# Shaping a minibinder against a Nematocera OPA1 domain protein

A phenylalanine on the target presents its ring to both helices of a 68-residue minibinder. From it, a largely nonpolar helical surface runs toward a cluster of arginines. The target is the dynamin-like GTPase OPA1 C-terminal domain-containing protein from Nematocera. All structures and binding outcomes here are computed, not measured.

Target sequence: QRIRFPIRRHFLKQALNRAYDCRKAYYLYSQQGSDCEVNCSDVVLFWRIQQVIKVTANALRQQVINREARRLDKEIKEVLDEYGEDDEKKLQLLTGKRVQLAEELIRVRQIQEKLEEFINALNLEK

Starting binder: GDEDEDEEDRESLRRFLRNLRSARRALRRFIRKHGDGVSSIAYEHLEVLEMLIEITEALLEEIEEEAQ

The two are predicted to dock like this:
Amino acid sequence: QRIRFPIRRHFLKQALNRAYDCRKAYYLYSQQGSDCEVNCSDVVLFWRIQQVIKVTANALRQQVINREARRLDKEIKEVLDEYGEDDEKKLQLLTGKRVQLAEELIRVRQIQEKLEEFINALNLEK
Amino acid sequence: GDEDEDEEDRESLRRFLRNLRSARRALRRFIRKHGDGVSSIAYEHLEVLEMLIEITEALLEEIEEEAQ
């Protein structure tokens, strides 16, 4: 099994799109004024749900990054084993692969940061 | 090795899944108790929970496929 960046990126992008939709609804809701009195009896419930969301989203981000890094290391070793004899080619190929994968990691981080911003906005709602 | 790291990842993902499903269950009970007039905020939180559950399930499935 090879790197699954396209599959993991698709799921993160889908989560971001849904988070933007929720962000838009939250923004419109907050502009209509406060309904704190309606929701005060359930503040503990929503606080717990928001904590689960924040903790789990951060932990998932870390686990995705760690798994992709391990996949990258494995792919680099397999390619280097194929070239075996040419140290200059090994170094050049390794540098190119690292740049490509570093760019993918940056994009994943940007998506996760936007999701974190949305979660923080949900917390400020109440 | 790699198998030890995958086992740790599986254990963490199962814990995340339990916590997410518990939160979803509690939010669904809240929505049922207050009927269809419930705030759209509750449905938005439910949507985020569903997305996180889907991501967690997909990651868990990928680890199980790689173990074969």
């Amino acid at each position: 099994q090879r790197i699954r960046f396209p599959i993991r990126r698709h799921f993160l992008k889908q989560a971001l799109n849904r988070a933007y939709d929720c962000r838009k609804a939250y923004y419109l809701y907050s502009q209509q004024g406060s309904d704190c009195e309606v929701n005060c009896s359930d503040v503990v419930l929503f606080w717990r749900i928001q904590q689960v969301i924040k903790v789990t989203a951060n932990a998932l981000r870390q686990q995705v990054i760690n798994r992709e890094a391990r996949r990258l290391d494995k792919e680099i070793k397999e390619v280097l084993d194929e070239y075996g004899e040419d140290d200059e080619k090994k170094l050049q190929l390794l540098t190119g692969k690292r740049v490509q994968l570093a760019e993918e990691l940056i994009r994943v981080r940007q998506i996760q940061e936007k999701l974190e911003e949305f979660i923080n906005a949900l917390n400020l709602e109440k | 090795g790699d198998e030890d790291e995958d086992e740790e990842d599986r254990e963490s993902l199962r814990r995340f899944l339990r916590n997410l499903r518990s939160a979803r269950r509690a939010l669904r009970r809240f929505i049922r108790k207050h009927g269809d007039g419930v705030s759209s905020i509750a449905y938005e939180h439910l949507e985020v929970l569903e997305m996180l559950i889907e991501i967690t399930e997909a990651l868990l499935e990928e680890i199980e496929e790689e173990a074969q």

Each variant is built on and compared with the template, the best design so far. Substitutions are always in the binder.

## The rim and the arginine cluster

N19H+E44L ranks far worse than the starting template. Binder Asn19 only grazed target Val52, while binder Glu44 rested on target Ala25. The variant has no reliable predicted placement, so neither substitution can be singled out.

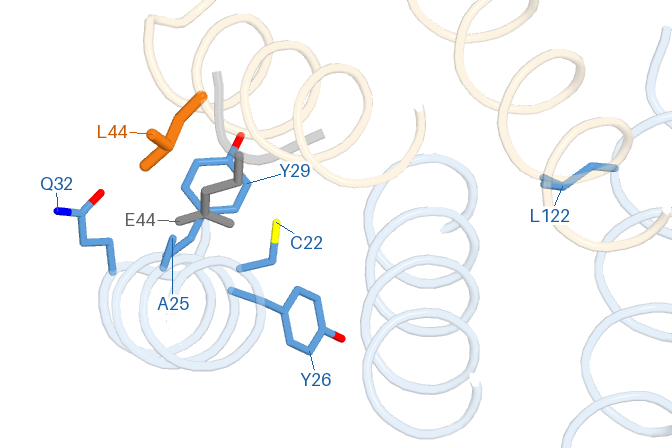
E44L near target Cys22, Ala25, Tyr26 and Tyr29, with the old side chain gray, the new one orange and target residues blue. In every panel, a dashed line is a polar contact in that particular model; the text counts only contacts that most of the models share.

D9Q+L20I is computed to be unfavorable. Binder Asp9 formed salt bridges with target Arg67 and Arg70 and a backbone hydrogen bond to target Gln63; neutral Gln9 hardly reaches any of them. Binder Ile20 meets target Thr56 as leucine did, making the lost charge the likelier cause.

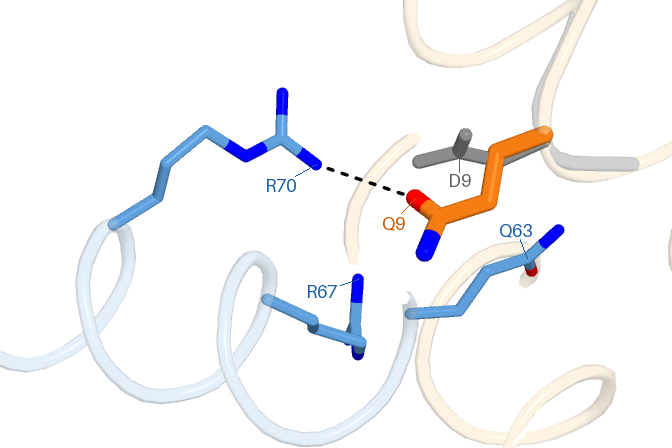
D9Q with target Gln63, Arg67 and Arg70, the old binder overlaid on the new pose.

## The nonpolar core and its edges

L13E+L20T+L52V comes out far behind in the prediction, with no dependable binding arrangement. Binder Leu13 lay against target Gln63, Leu20 against target Thr56, and Leu52 against target Ile53 and Ala57. Replacing all three with charged, polar or smaller residues probably removes too much hydrophobic packing.

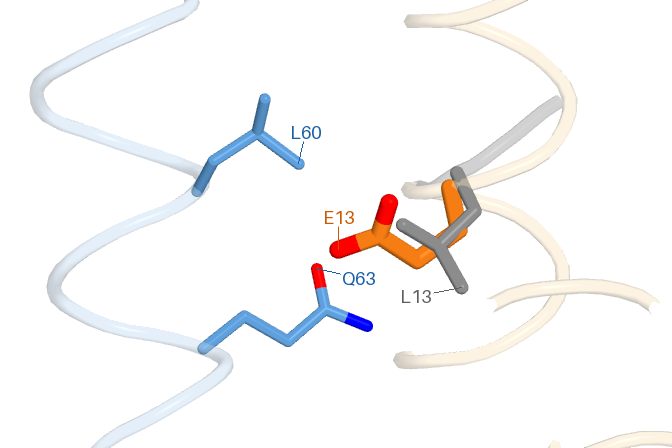
L13E beside target Leu60 and Gln63, the variant overlaid on the template's pose.

A26E ranks better and becomes the template. Binder Ala26 scarcely reached target Leu45, whereas the longer glutamate lies against it and forms a salt bridge with target Arg48. Glutamate appears to suit this edge because its methylene groups can cover a nonpolar neighbor while its tip reaches a positive charge.

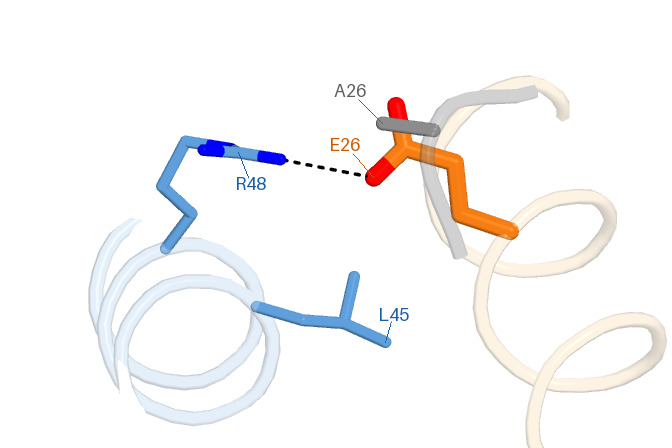
A26E with target Leu45 and Arg48.

H34Q+L52S is much less likely to bind, by the model, and cannot be placed with confidence. Binder His34 only brushed target Asp42, but Leu52 occupied the nonpolar center of the interface. A small, polar serine there is the likelier problem, though the pair does not isolate it.

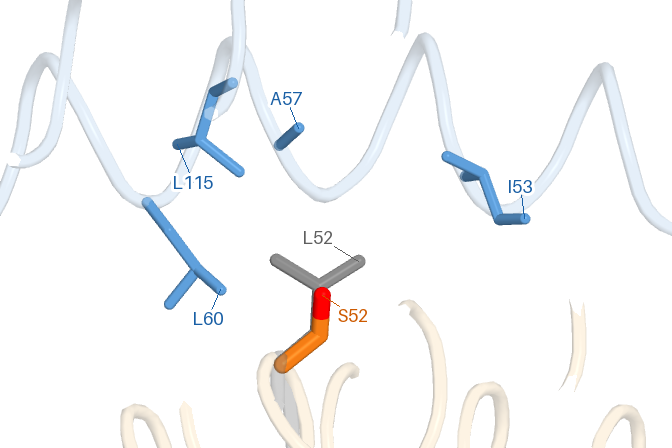
L52S near target Ile53, Ala57 and Leu60, the variant overlaid on the template's pose.

F30Y+L59V is expected to hurt greatly. Binder Phe30 sat against target Asp42, Leu45 and Phe46, and binder Leu59 against target Val64. No trustworthy pose emerges, so we can only suspect a poorly accommodated tyrosine hydroxyl, or valine's shorter reach and weaker preference for helices.

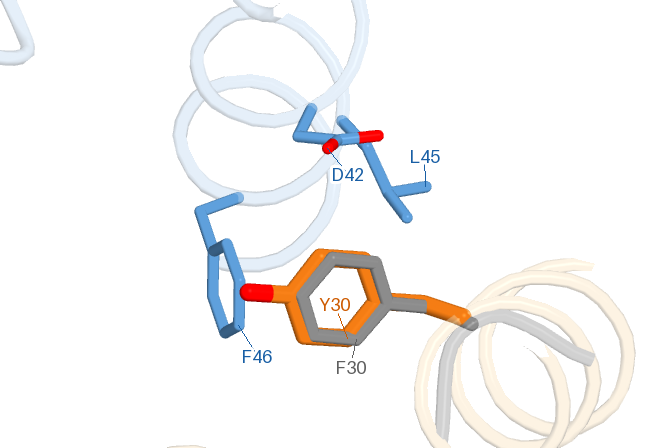
F30Y among target Asp42, Leu45 and Phe46, the variant overlaid on the template's pose.

E26Q+L27E+I55F ranks far worse, and its placement is uncertain. Binder Gln26 lacks the charge that paired with target Arg48, and Glu27 puts an acid where leucine touched target Phe46 and Ile49. Binder Phe55 adds bulk where isoleucine had no consistent contact. The loss cannot be divided among the three.

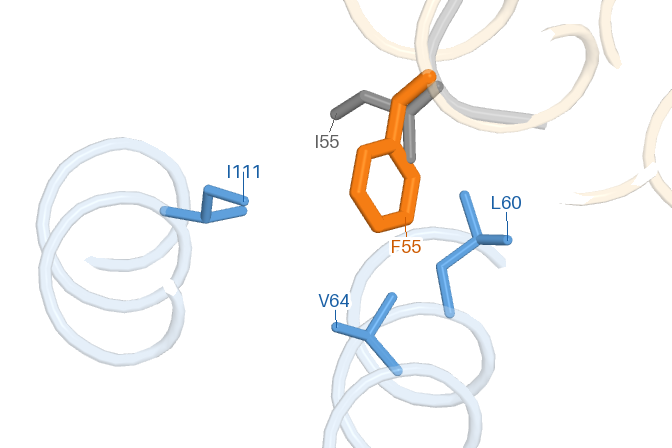
I55F near target Leu60, Val64 and Ile111, the variant overlaid on the template's pose.

## The second helix and the binder's ends

H45Q+V48A comes out ahead in the prediction, and both substitutions join Glu26 in the template. Binder Gln45 keeps histidine's hydrogen bond to target Gln50, adds one to the backbone of target Phe46, and nestles against target Phe46, Ile49 and Ile53. Binder Ala48 still touches target Ile53, as valine did. The binder shifts, and its Leu27 leaves target Phe46. A flexible amide beside a smaller neighbor may let the helix seat better, but the credit belongs to the pair.

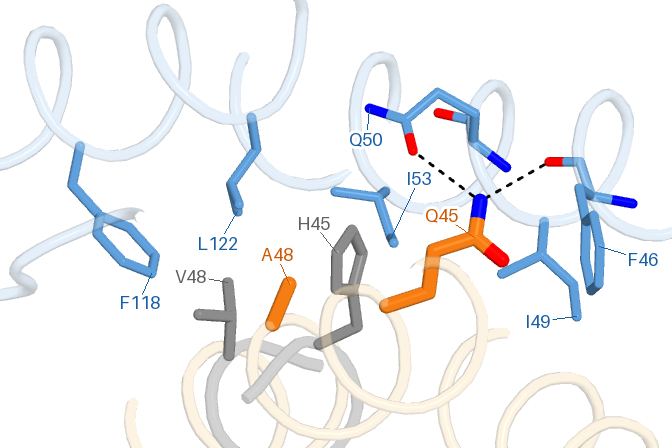
H45Q+V48A with target Phe46, Ile49, Gln50 and Ile53.

E5H+S39P+E44K ranks about level, so the template stays. Binder His5 still touches target Arg70 but loses glutamate's salt bridge. In a shifted pose, binder Pro39 meets target Tyr29 and Phe46, and Lys44 meets target Ala25, where their predecessors made little contact. Binder Ile41 also gains packing, so gains and losses may cancel.

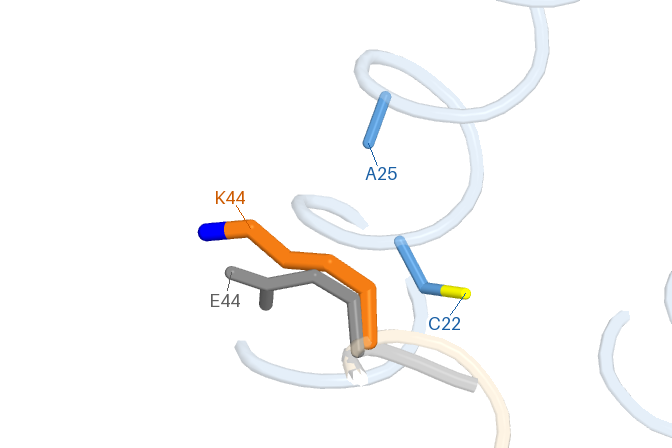
E44K near target Cys22 and Ala25, the old binder overlaid on the new pose.

D9P+A42I is computed to be strongly unfavorable. Binder Ile42 touches target Phe46 as alanine did, but Pro9 loses aspartate's salt bridges to target Arg67 and Arg70. The pose moves, and binder Glu5 and Asp6 lose their bridges too. Proline, which lacks a backbone NH, probably disturbs this acidic stretch of helix as well as removing a charge.

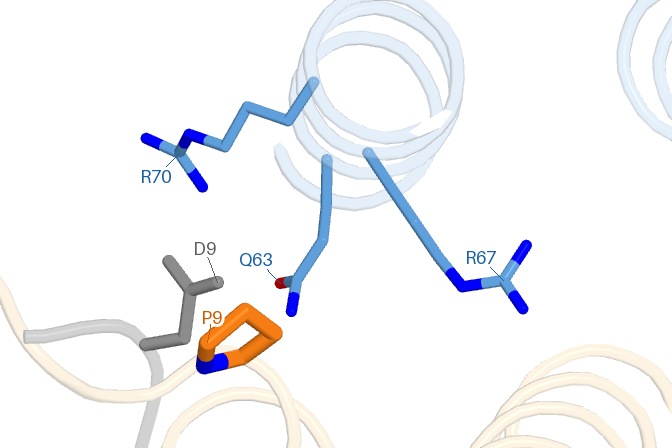
D9P with target Gln63, Arg67 and Arg70.

M51A+I55A+E66D is expected to help, and all three enter the template. Binder Met51 had leaned on target Phe5 and Phe118, while Ile55 made only glancing contact. After a shift in pose, binder Ala51 sits on target Ala15 and Arg18, and Ala55 on target Phe11. The binder's acid at 66 trades target Arg67 and Arg71 for Arg4, and binder Ile41 gains target Ala25, Tyr26 and Tyr29. Smaller side chains plausibly let the whole helix settle, although no substitution was tested alone.

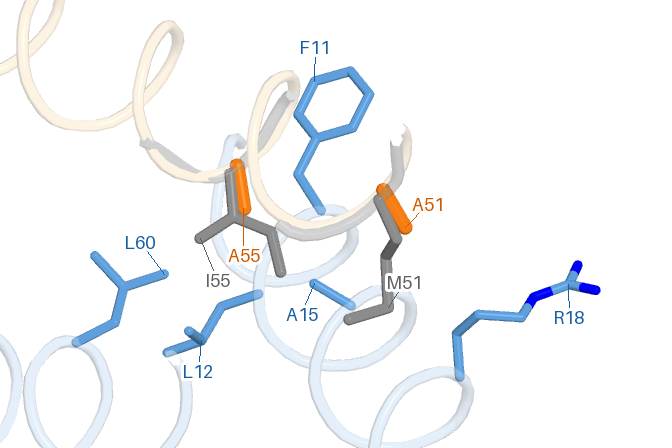
M51A+I55A with target Phe11, Ala15 and Arg18, the old binder overlaid on the new pose.

## Around the target's phenylalanines

L27E+F30M leaves the prediction essentially unchanged and is not kept. Binder Met30 retains phenylalanine's contacts with target Asp42, Leu45 and Phe46. Binder Glu27 keeps leucine's contact with target Ile49 and adds Phe46, while binder His34 gains a hydrogen bond to target Asp42. Glu27 is thus tolerated here, which cautions against blaming it alone for the result of E26Q+L27E+I55F.

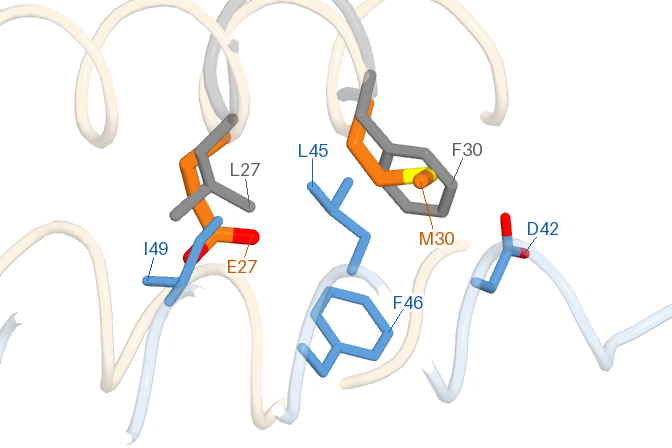
L27E+F30M with target Asp42, Leu45, Phe46 and Ile49.

E54V is computed to be neutral, and the template keeps Glu54. Either side chain rests on target Phe11, although the variant loses binder Ala58's contact with that ring. Charge seems to matter little here.

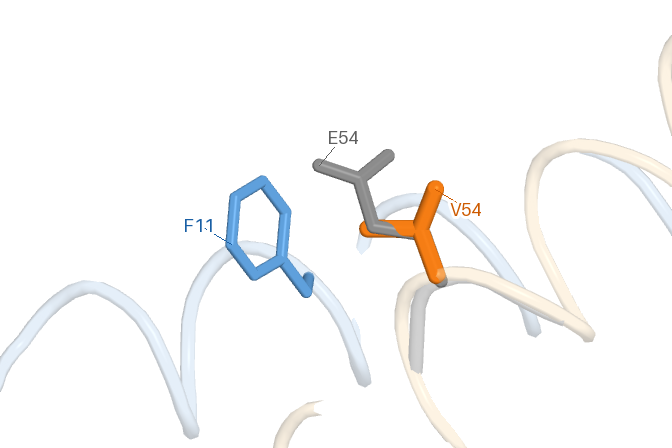
E54V beside target Phe11.

With A23E+L49R, the design is far less likely to bind, by the model, and finds no convincing pose. Binder Ala23 skimmed target Ile49 and Val52, and binder Leu49 pressed on target Ile53. Both new charges would face nonpolar surface, probably shedding water with no target charge to compensate.

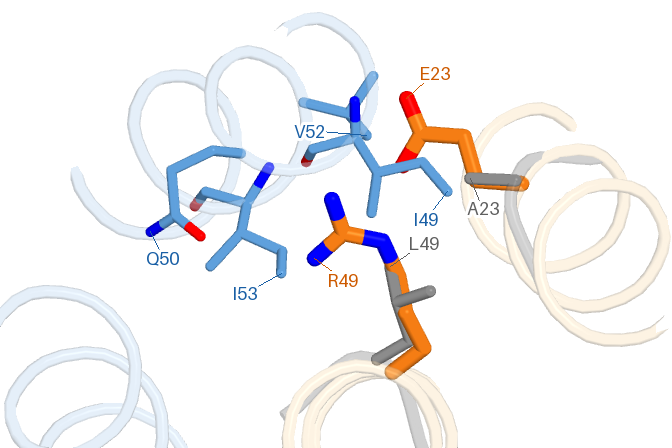
A23E+L49R near target Ile49, Gln50, Val52 and Ile53, the variant overlaid on the template's pose.

## The peripheral salt bridges

D6N+L13T ranks alongside the template and is not carried forward. Binder Asn6 replaces a salt bridge to target Arg67 with a hydrogen bond, and Thr13 hydrogen-bonds to target Gln63 where leucine packed. Binder Glu62 and Asp66 pick up bridges to target Arg67, perhaps making up the difference.

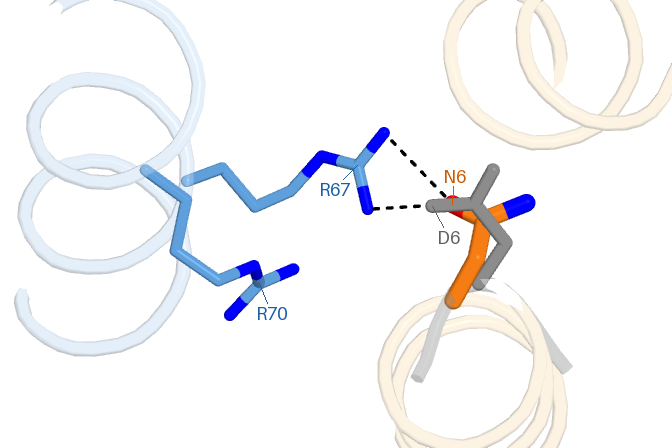
D6N with target Arg67 and Arg70.

E47R comes out about even in the prediction, leaving the template in place. Binder Glu47 formed a salt bridge with target Arg18; arginine keeps the packing but brings like charges together. The contacts do not explain why this reversal is tolerated.

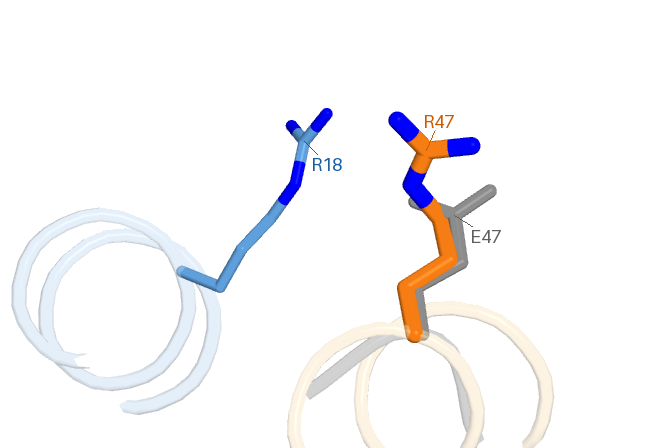
E47R beside target Arg18.

## The whole interface

The best design carries A26E+H45Q+V48A+M51A+I55A+E66D. It ranks far better than the start, and its interface is confidently predicted.

Final binder: GDEDEDEEDRESLRRFLRNLRSARRELRRFIRKHGDGVSSIAYEQLEALEALIEATEALLEEIEEDAQ

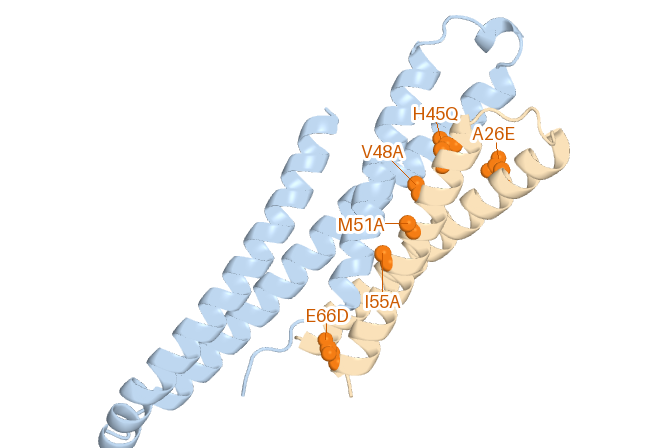
The final complex, with the target pale blue, the binder pale orange and side chains that differ from the start as orange spheres.

The predictions favor a nonpolar center, with binder Phe16, Leu20, Leu49, Leu52 and Leu59 covering the target helix from Ile53 to Val64. Acids flank it: binder Asp9 faces target Arg67 and Arg70, and binder Glu26 faces target Arg48. On the second helix, the favored combination is a hydrogen-bonding Gln45 toward target Phe46 and Gln50, with small side chains at binder positions 48, 51 and 55. Binder positions 47 and 54 tolerate the changes tried, as do 6 and 13 when asparagine and threonine arrive together.

The predictions argue against losing the acid at binder position 9, shrinking Leu52, or placing charges at binder positions 23 and 49 against the target's nonpolar surface. Each of these warnings is inferred from variants with more than one substitution.